# Mutating a nanobody against a YueH family protein

The target is a YueH family protein from Salinicoccus.

Target sequence: MFQTTSSIEGQSMPVFIQEAHSRGTFIISLPDIHFSIEYPQSLTSEEQIETLVLHLFSMMDENQAEAVARDIVHAISRK

Starting nanobody, numbered sequentially along the chain: QVQLVESGGGLVQAGGSLRLSCGASGTTFSIDYTGWYRQASGKQRELVASILNPGRRRYADSVKGRFTISRDNAKNTVYLQMNSLKPEDTAVYYCKALTDVNNTVYEYWGQGTQVTVSS

Here is the predicted structure of the unmutated complex.
């Protein structure tokens, strides 16, 4: 498990990223907004972004959801 | 189990058109993402177009303006309309779906359909 941060409406929020090796998935958590999702590590970066955007839509506007999704996926890619 | 079945591939002359279909069966929950991918012989599989809910679509630069992705919810089918086809569009085309069950995402692939564009 590792963490990064992302900005939502000018506020820095922790993002926790866990690799579930037995399932071959990532688990992504933003506890400050009660968000969690699990998806396959085999997804491309673009698929990960689209998956995250879809699930963040209910919590923020699309532009913010995309920015948060890109922060998460970039953190995974640089690890 | 979700099953994806592609159809609509075949042989077409350069400048022609084809419409690929990706039908989904065996699901009681919505498919939120469908992507069309292609793999030419000896090359890596690449994204061609994707649709995330009816309002969010993406295209590879090489197909923008020529290909259109769309969804028919009544038929649970996603289409790829391919116009102005070029020989470099020759590939096996695959559809891929992502589903969500209780905030866990699963991926499913179709079997692929061959598209051959003759010069």
């Amino acid at each position: 498990m590792f963490q990064t941060t992302s900005s939502i409406e000018g506020q820095s929020m922790p993002v926790f990223i866990q690799e579930a090796h037995s399932r071959g998935t990532f688990i992504i958590s933003l506890p400050d907004i009660h968000f969690s999702i699990e998806y396959p590590q085999s997804l491309t970066s673009e698929e990960q972004i689209e998956t995250l955007v879809l699930h963040l839509f209910s919590m923020m506007d699309e532009n913010q959801a995309e920015a948060v999704a890109r922060d998460i996926v970039h953190a995974i890619s640089r690890k | 189990q979700v099953q994806l079945v592609e159809s609509g591939g075949g042989l077409v002359q350069a400048g022609g058109s084809l419409r690929l279909s990706c039908g989904a069966s065996g699901t009681t929950f919505s498919i939120d993402y469908t992507g069309w991918y292609r793999q030419a012989s000896g090359k890596q599989r690449e994204l061609v177009a994707s649709i995330l809910n009816p309002g969010r679509r993406r295209y590879a630069d090489s197909v923008k303006g020529r290909f259109t992705i769309s969804r028919d919810n009544a038929k649970n089918t996603v289409y790829l309309q391919m116009n102005s086809l070029k020989p470099e569009d020759t590939a096996v085309y695959y559809c891929k779906a992502l589903t969500d069950v209780n905030n866990t995402v699963y991926e499913y692939w179709g079997q692929g359909t061959q598209v051959t564009v003759s010069s």

All structures and binding effects here are computed rather than measured, so they may be mistaken.

## 1. What do aspartate at 52 and histidine at 58 do?

Against the starting design, our reference, this variant has aspartate in place of Leu52 and histidine in place of Arg58, both in CDR2. Leu52 touches the target's Glu50 and Leu54, while Arg58 forms salt bridges to its Glu46, Glu50 and Glu66.

Result: Predicted binding is essentially unchanged, so the reference stays. Asp52 sits near the like-charged Glu50, and His58 only grazes it. New hydrogen bonds to the target's His55 may offset the lost salt bridges.

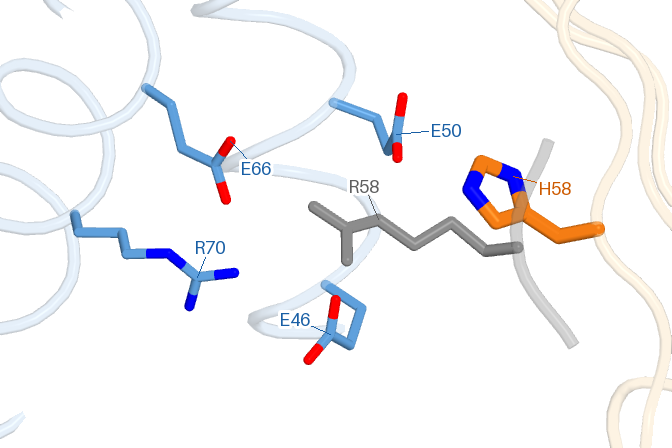
Histidine in place of Arg58, with the old side chain gray, the new one orange, and the target's Glu46, Glu50, Glu66 and Arg70 blue. In every panel, a dashed line is a polar contact in that particular model; a bond that most other predictions lack is treated as absent in the text.

## 2. How do phenylalanine at 53 and valine at 98 fare?

Phenylalanine replaces Asn53, which brushes the target's Leu54. In CDR3, valine replaces Leu98, which rests against the target's Leu43.

Result: The variant is predicted to bind worse and is dropped. Phe53 reaches the target's Glu62, but Val98 hardly meets Leu43. Lost hydrophobic contact is a plausible cause, though either mutation could be responsible.

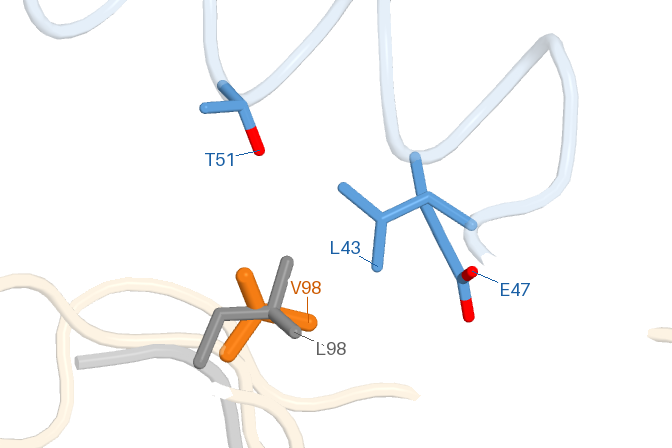
Valine in place of Leu98, with the target's Leu43, Glu47 and Thr51.

## 3. What happens with valine at 56?

Here valine stands in place of Arg56, a CDR2 residue that touches the target's Val53 and forms salt bridges to its Glu50, Glu62 and Glu66.

Result: Predicted binding stays about level, and the reference stands. Val56 makes no lasting target contact. Exposed salt bridges often gain little over contact with water, which may explain why these are dispensable.

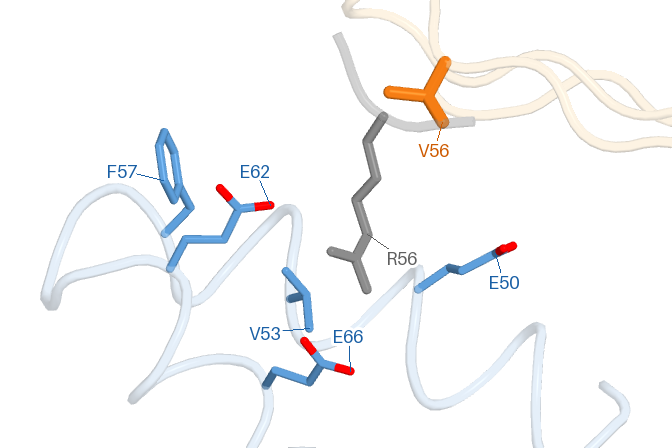
Valine in place of Arg56, with the target's Glu50, Val53, Glu62 and Glu66.

## 4. How does asparagine compare with leucine at 52?

The only mutation is asparagine in place of Leu52, which lies against the target's Glu50 and Leu54.

Result: This is predicted to stabilize the complex, and the variant becomes the reference. Asn52 hydrogen-bonds to Glu50, while the binder's Asn53 and Pro54 settle against Leu54. A neutral amide probably suits the neighboring carboxylate better than a hydrocarbon does, though the loop's adjustment may also contribute.

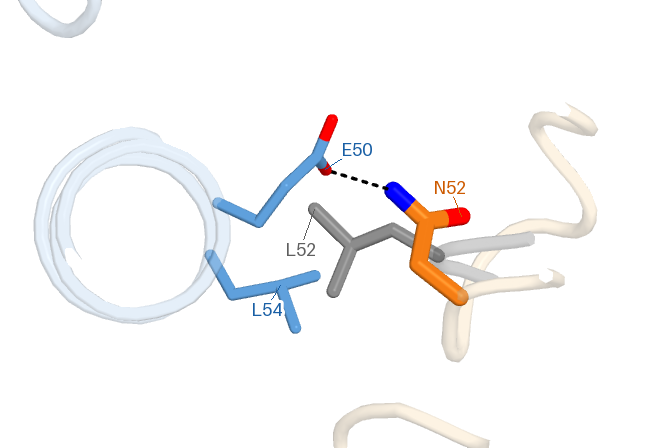
Asparagine in place of Leu52, with the target's Glu50 and Leu54.

## 5. What does glycine do at 98?

Glycine in place of Leu98 removes the CDR3 side chain that meets the target's Leu43.

Result: The mutation is predicted to impair binding severely and is discarded. No reliable binding arrangement emerges, so there are no new contacts to read. Glycine probably leaves a hydrophobic gap and may loosen the loop.

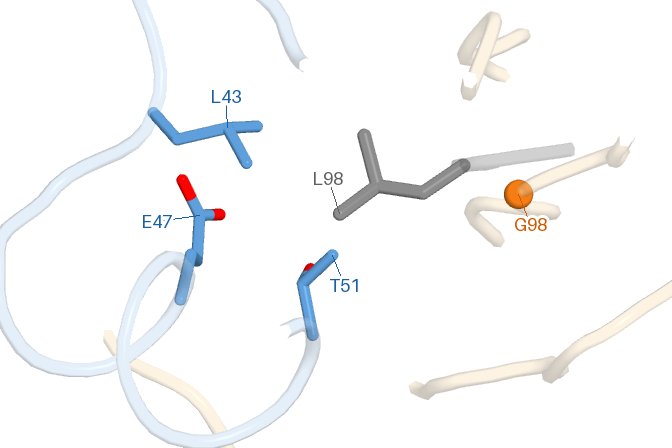
Glycine in place of Leu98, with the target's Leu43, Glu47 and Thr51.

## 6. What about proline at 58?

Proline goes in place of Arg58, which in the current reference pairs with the target's Glu46 and Glu50.

Result: Predicted binding is reduced, so Arg58 stays. Pro58 has no consistent target contact. Histidine also gave up the salt bridges in variant 1, alongside another mutation, without a net cost, so proline's backbone constraints may be part of the problem.

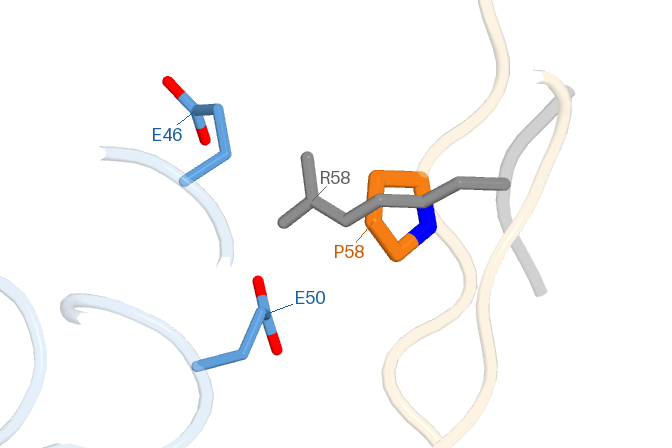
Proline in place of Arg58, with the target's Glu46 and Glu50.

## 7. And proline at 98?

This variant has proline in place of Leu98, the binder's contact with the target's Leu43.

Result: It is predicted to destabilize the complex greatly and is set aside. As with glycine, the model cannot place the nanobody with confidence. Proline lacks leucine's reach and a backbone NH, so both the contact and the shape of CDR3 may suffer.

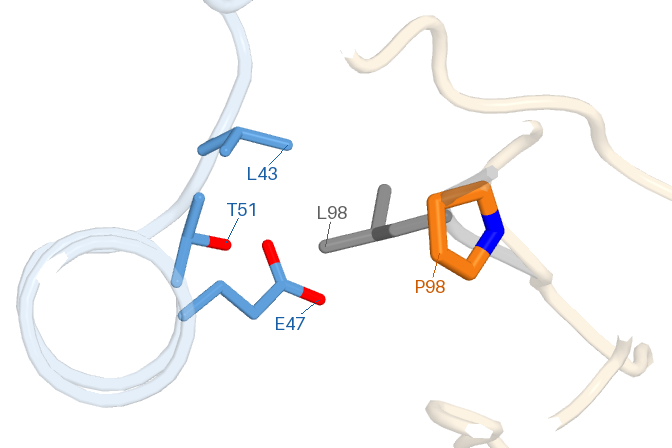
Proline in place of Leu98, overlaid on the reference's pose, with the target's Leu43, Glu47 and Thr51.

## 8. How does isoleucine compare with aspartate at 32?

In CDR1, isoleucine takes the place of Asp32, which touches the target's Leu54 and hydrogen-bonds to its His55.

Result: Predicted binding is improved, and Ile32 joins Asn52 in the reference. Ile32 keeps the Leu54 contact, Asn52 now also meets Leu54, and the binder's Asp100 takes over hydrogen bonding to His55. Covering a leucine with a hydrophobic side chain likely costs less than stripping water from a charged one.

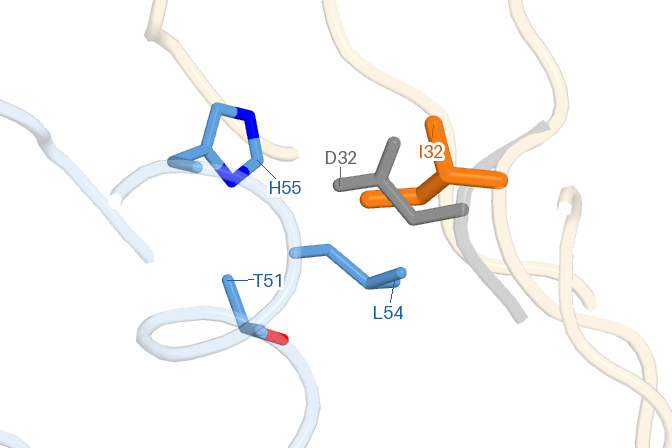
Isoleucine in place of Asp32, with the target's Thr51, Leu54 and His55.

## 9. What do methionine at 33 and lysine at 56 change?

Methionine replaces Tyr33, a CDR1 residue lying against the target's Glu50. Lysine replaces Arg56, which now forms a salt bridge to the target's Glu62.

Result: Predicted binding hardly moves, and neither mutation is kept. Met33 preserves the Glu50 contact, while Lys56 finds no regular partner. As in variant 3, position 56 seems to contribute little.

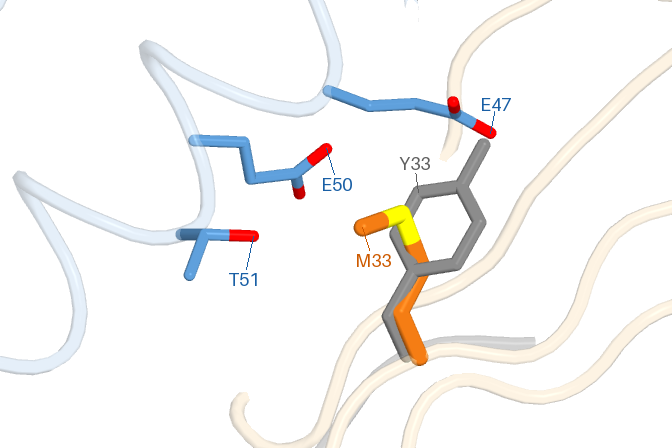
Methionine in place of Tyr33, with the target's Glu47, Glu50 and Thr51.

## 10. What happens with threonine at 100?

Threonine goes in place of Asp100, a CDR3 residue that leans on the target's His55 and hydrogen-bonds to it.

Result: The variant is predicted to bind about as well as the reference, which stays. Thr100 makes both kinds of contact, suggesting that a hydroxyl serves here and a negative charge is unnecessary.

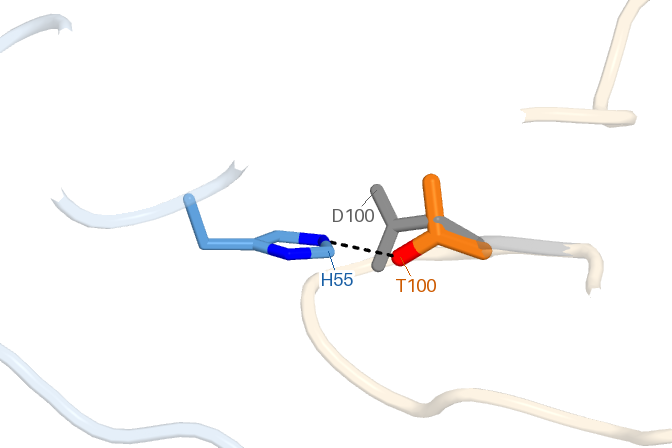
Threonine in place of Asp100, with the target's His55.

## 11. How does proline fare at 100?

Now proline stands in place of Asp100, the hydrogen-bond partner of the target's His55.

Result: Predicted binding is sharply reduced, and the mutation is dropped. Pro100 only skims His55, and the binder's Ile32 and Asn52 both lose the target's Leu54. Proline's side chain cannot make the hydrogen bond, and its rigid ring may shift how the nanobody sits.

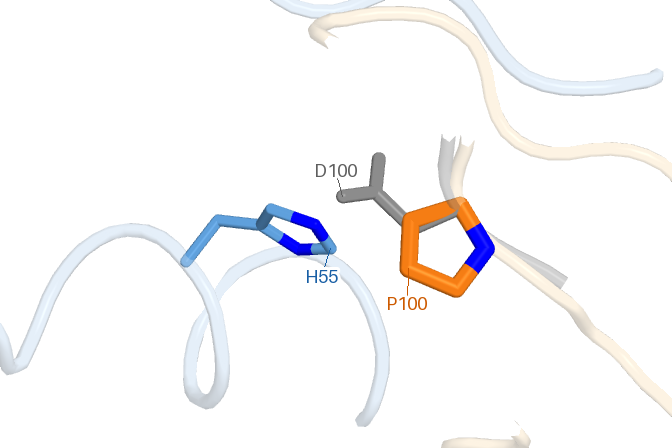
Proline in place of Asp100, with the target's His55.

## 12. What do serine at 102 and valine at 104 do?

Both mutations lie in CDR3. Serine replaces Asn102, which has no persistent target contact, and valine replaces Thr104, which touches the target's Glu38.

Result: Predicted binding is much the same, so the reference remains. Ser102 stays off the target and Val104 still touches Glu38. Valine resembles threonine in shape, so the hydroxyl appears to matter little.

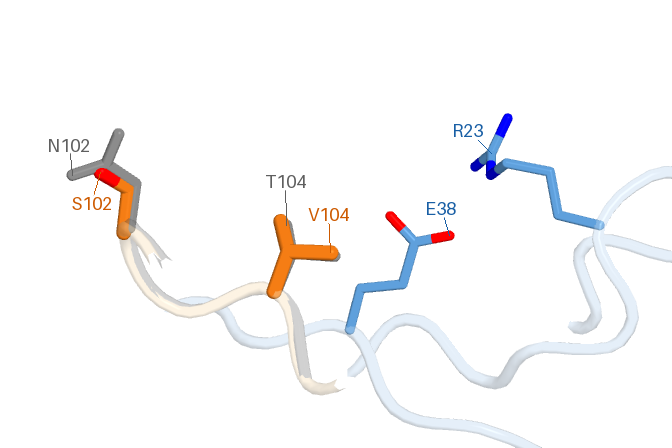
Serine in place of Asn102 and valine in place of Thr104, with the target's Arg23 and Glu38.

## 13. What about aspartate at 52 with valine at 54?

Aspartate replaces Asn52, which hydrogen-bonds to the target's Glu50 and touches its Leu54. Valine replaces the binder's Pro54, which also touches that leucine.

Result: The pair leaves predicted binding about where it was and is not adopted. Asp52 still touches both residues but trades the hydrogen bond for a like-charge approach to Glu50. Val54 meets the target's Phe57, which may compensate, though the effects cannot be separated.

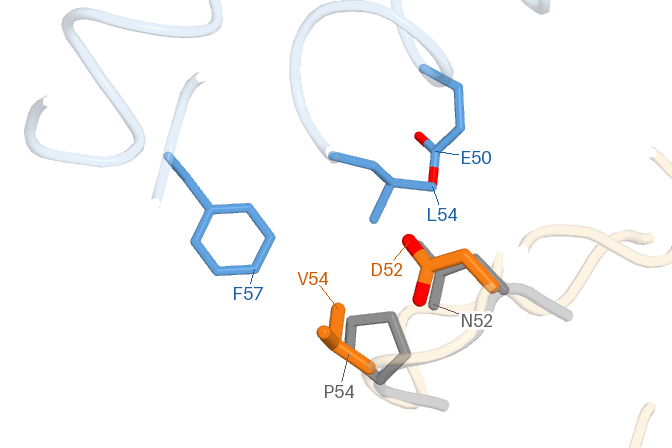
Aspartate in place of Asn52 and valine in place of Pro54, with the target's Glu50, Leu54 and Phe57.

## 14. How does isoleucine compare with valine at 105?

Isoleucine goes in place of Val105. This CDR3 residue nestles among the target's Ile37, Tyr39, Pro40 and Thr51, and its backbone hydrogen-bonds to that of Glu38, in a target strand.

Result: Predicted binding is effectively unchanged, and Val105 stays. Ile105 preserves all these interactions and also presses against Glu38. The site seems to accept either branched hydrophobic residue.

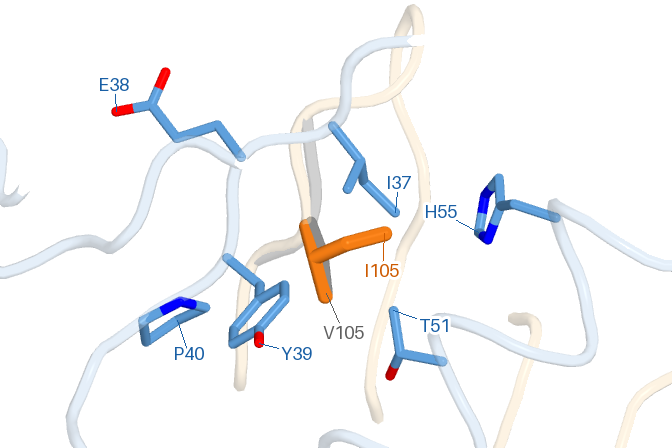
Isoleucine in place of Val105, with the target's Ile37, Glu38, Tyr39, Pro40 and Thr51.

## 15. What does glutamine do at 98?

Glutamine in place of Leu98 puts a polar side chain where leucine meets the target's Leu43.

Result: This is predicted to impair binding, so Leu98 remains. Gln98 hydrogen-bonds to the target's Thr51 but gives up Leu43. Every replacement tried here falls short, suggesting that leucine's reach and hydrophobicity both matter.

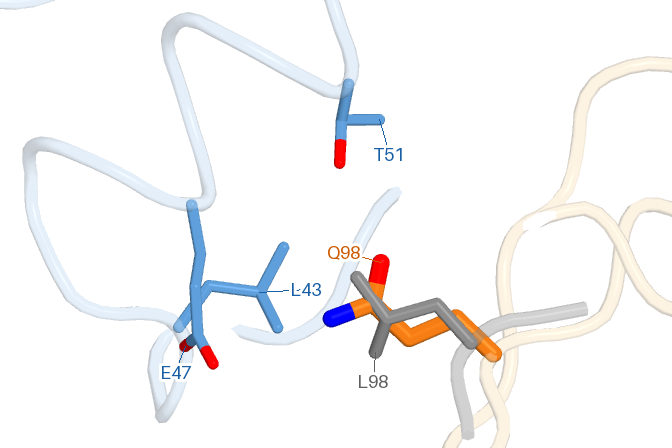
Glutamine in place of Leu98, with the target's Leu43, Glu47 and Thr51.

## 16. How do tryptophan at 33 and serine at 100 fare?

Tryptophan replaces Tyr33, which touches the target's Glu50. Serine replaces Asp100, which contacts and hydrogen-bonds to the target's His55.

Result: The variant is predicted to bind better and becomes the reference. Trp33 spans the target's Glu47 and Glu50, Ser100 keeps the hydrogen bond, and the binder's Glu107 gains contact with the target's Pro40 and Leu43. The larger ring may cover more of the helix, but neither mutation is tested alone, so the credit belongs to the pair.

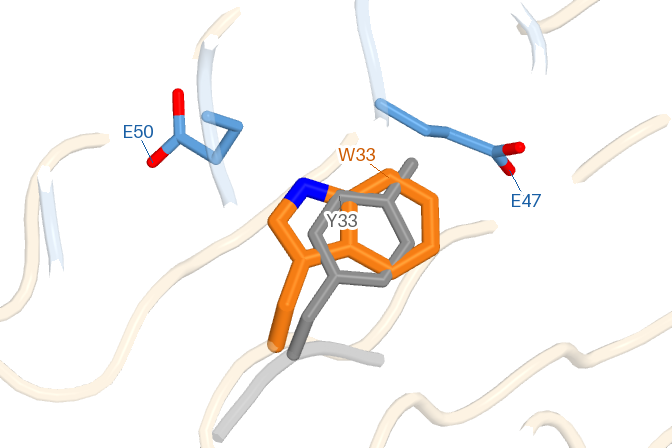
Tryptophan in place of Tyr33, with the target's Glu47 and Glu50.

## 17. What happens with phenylalanine at 32?

Phenylalanine takes the place of Ile32, which sits against the target's Leu54.

Result: Predicted binding shows no clear change, and Ile32 is retained. Phe32 reaches the target's Thr51 and His55 as well as Leu54, but the binder's Val105 loses Thr51 and its Arg58 loses the salt bridge to Glu46. These gains and losses may cancel.

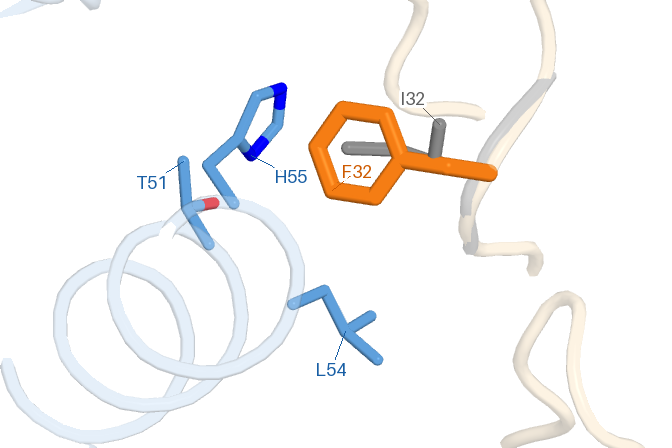
Phenylalanine in place of Ile32, with the target's Thr51, Leu54 and His55.

## 18. How does asparagine compare with glutamate at 107?

Asparagine goes in place of Glu107, a CDR3 residue that lies against the target's Pro40 and Leu43 and hydrogen-bonds to its Ser42.

Result: The mutation is predicted to destabilize the complex and is not kept. Asn107 makes only glancing contact with these residues, probably because it is too short, though the lost charge could also matter.

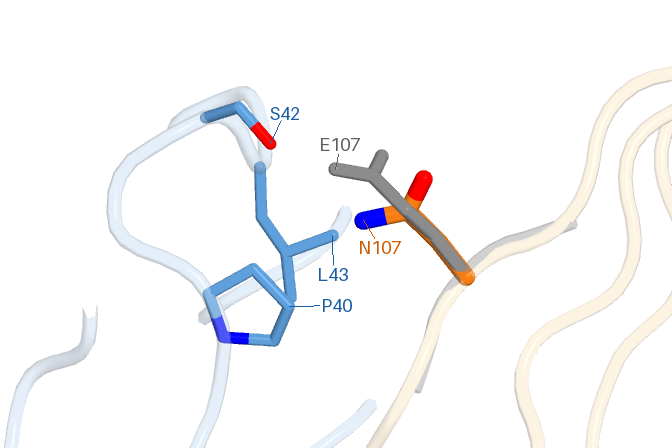
Asparagine in place of Glu107, with the target's Pro40, Ser42 and Leu43.

## The final design and what the target wants

The best design is variant 16, carrying Ile32, Trp33, Asn52 and Ser100. It is predicted to bind far better than the starting nanobody, with a confidently modelled interface.

Final sequence: QVQLVESGGGLVQAGGSLRLSCGASGTTFSIIWTGWYRQASGKQRELVASINNPGRRRYADSVKGRFTISRDNAKNTVYLQMNSLKPEDTAVYYCKALTSVNNTVYEYWGQGTQVTVSS

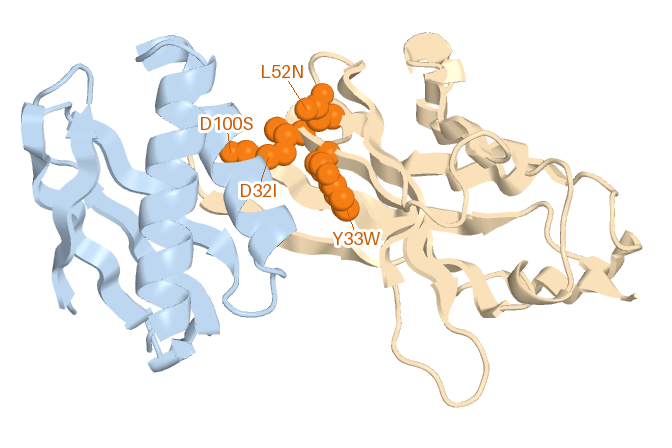
The final complex, with the target pale blue, the binder pale orange, and the side chains that differ from the start as orange spheres.

Along the target's helix, the predictions favor a hydrophobic residue at binder position 32 against Leu54, and asparagine over leucine at 52 beside Glu50. They also favor tryptophan at 33 over Glu47 and Glu50, when combined with serine at 100. Position 100 suits a small polar side chain that can hydrogen-bond to His55. The binder's Arg58 and Lys96 supply salt bridges to the helix's glutamates, and framework Tyr37 hydrogen-bonds to Glu47, though the latter two residues are untested.

At the target's strand and adjoining loop, the binder's Asn103 and Val105 pair with the backbone of Glu38. The predictions favor valine or isoleucine at 105, and glutamate at 107 to reach Pro40, Ser42 and Leu43. They also favor keeping Leu98, even though it is not among the final model's steady contacts, so it may partly serve to shape CDR3.

Binder positions 56, 102 and 104 look tolerant. The changes to avoid, by these predictions, are proline at 58, 98 or 100, a smaller or polar residue at 98, and asparagine at 107.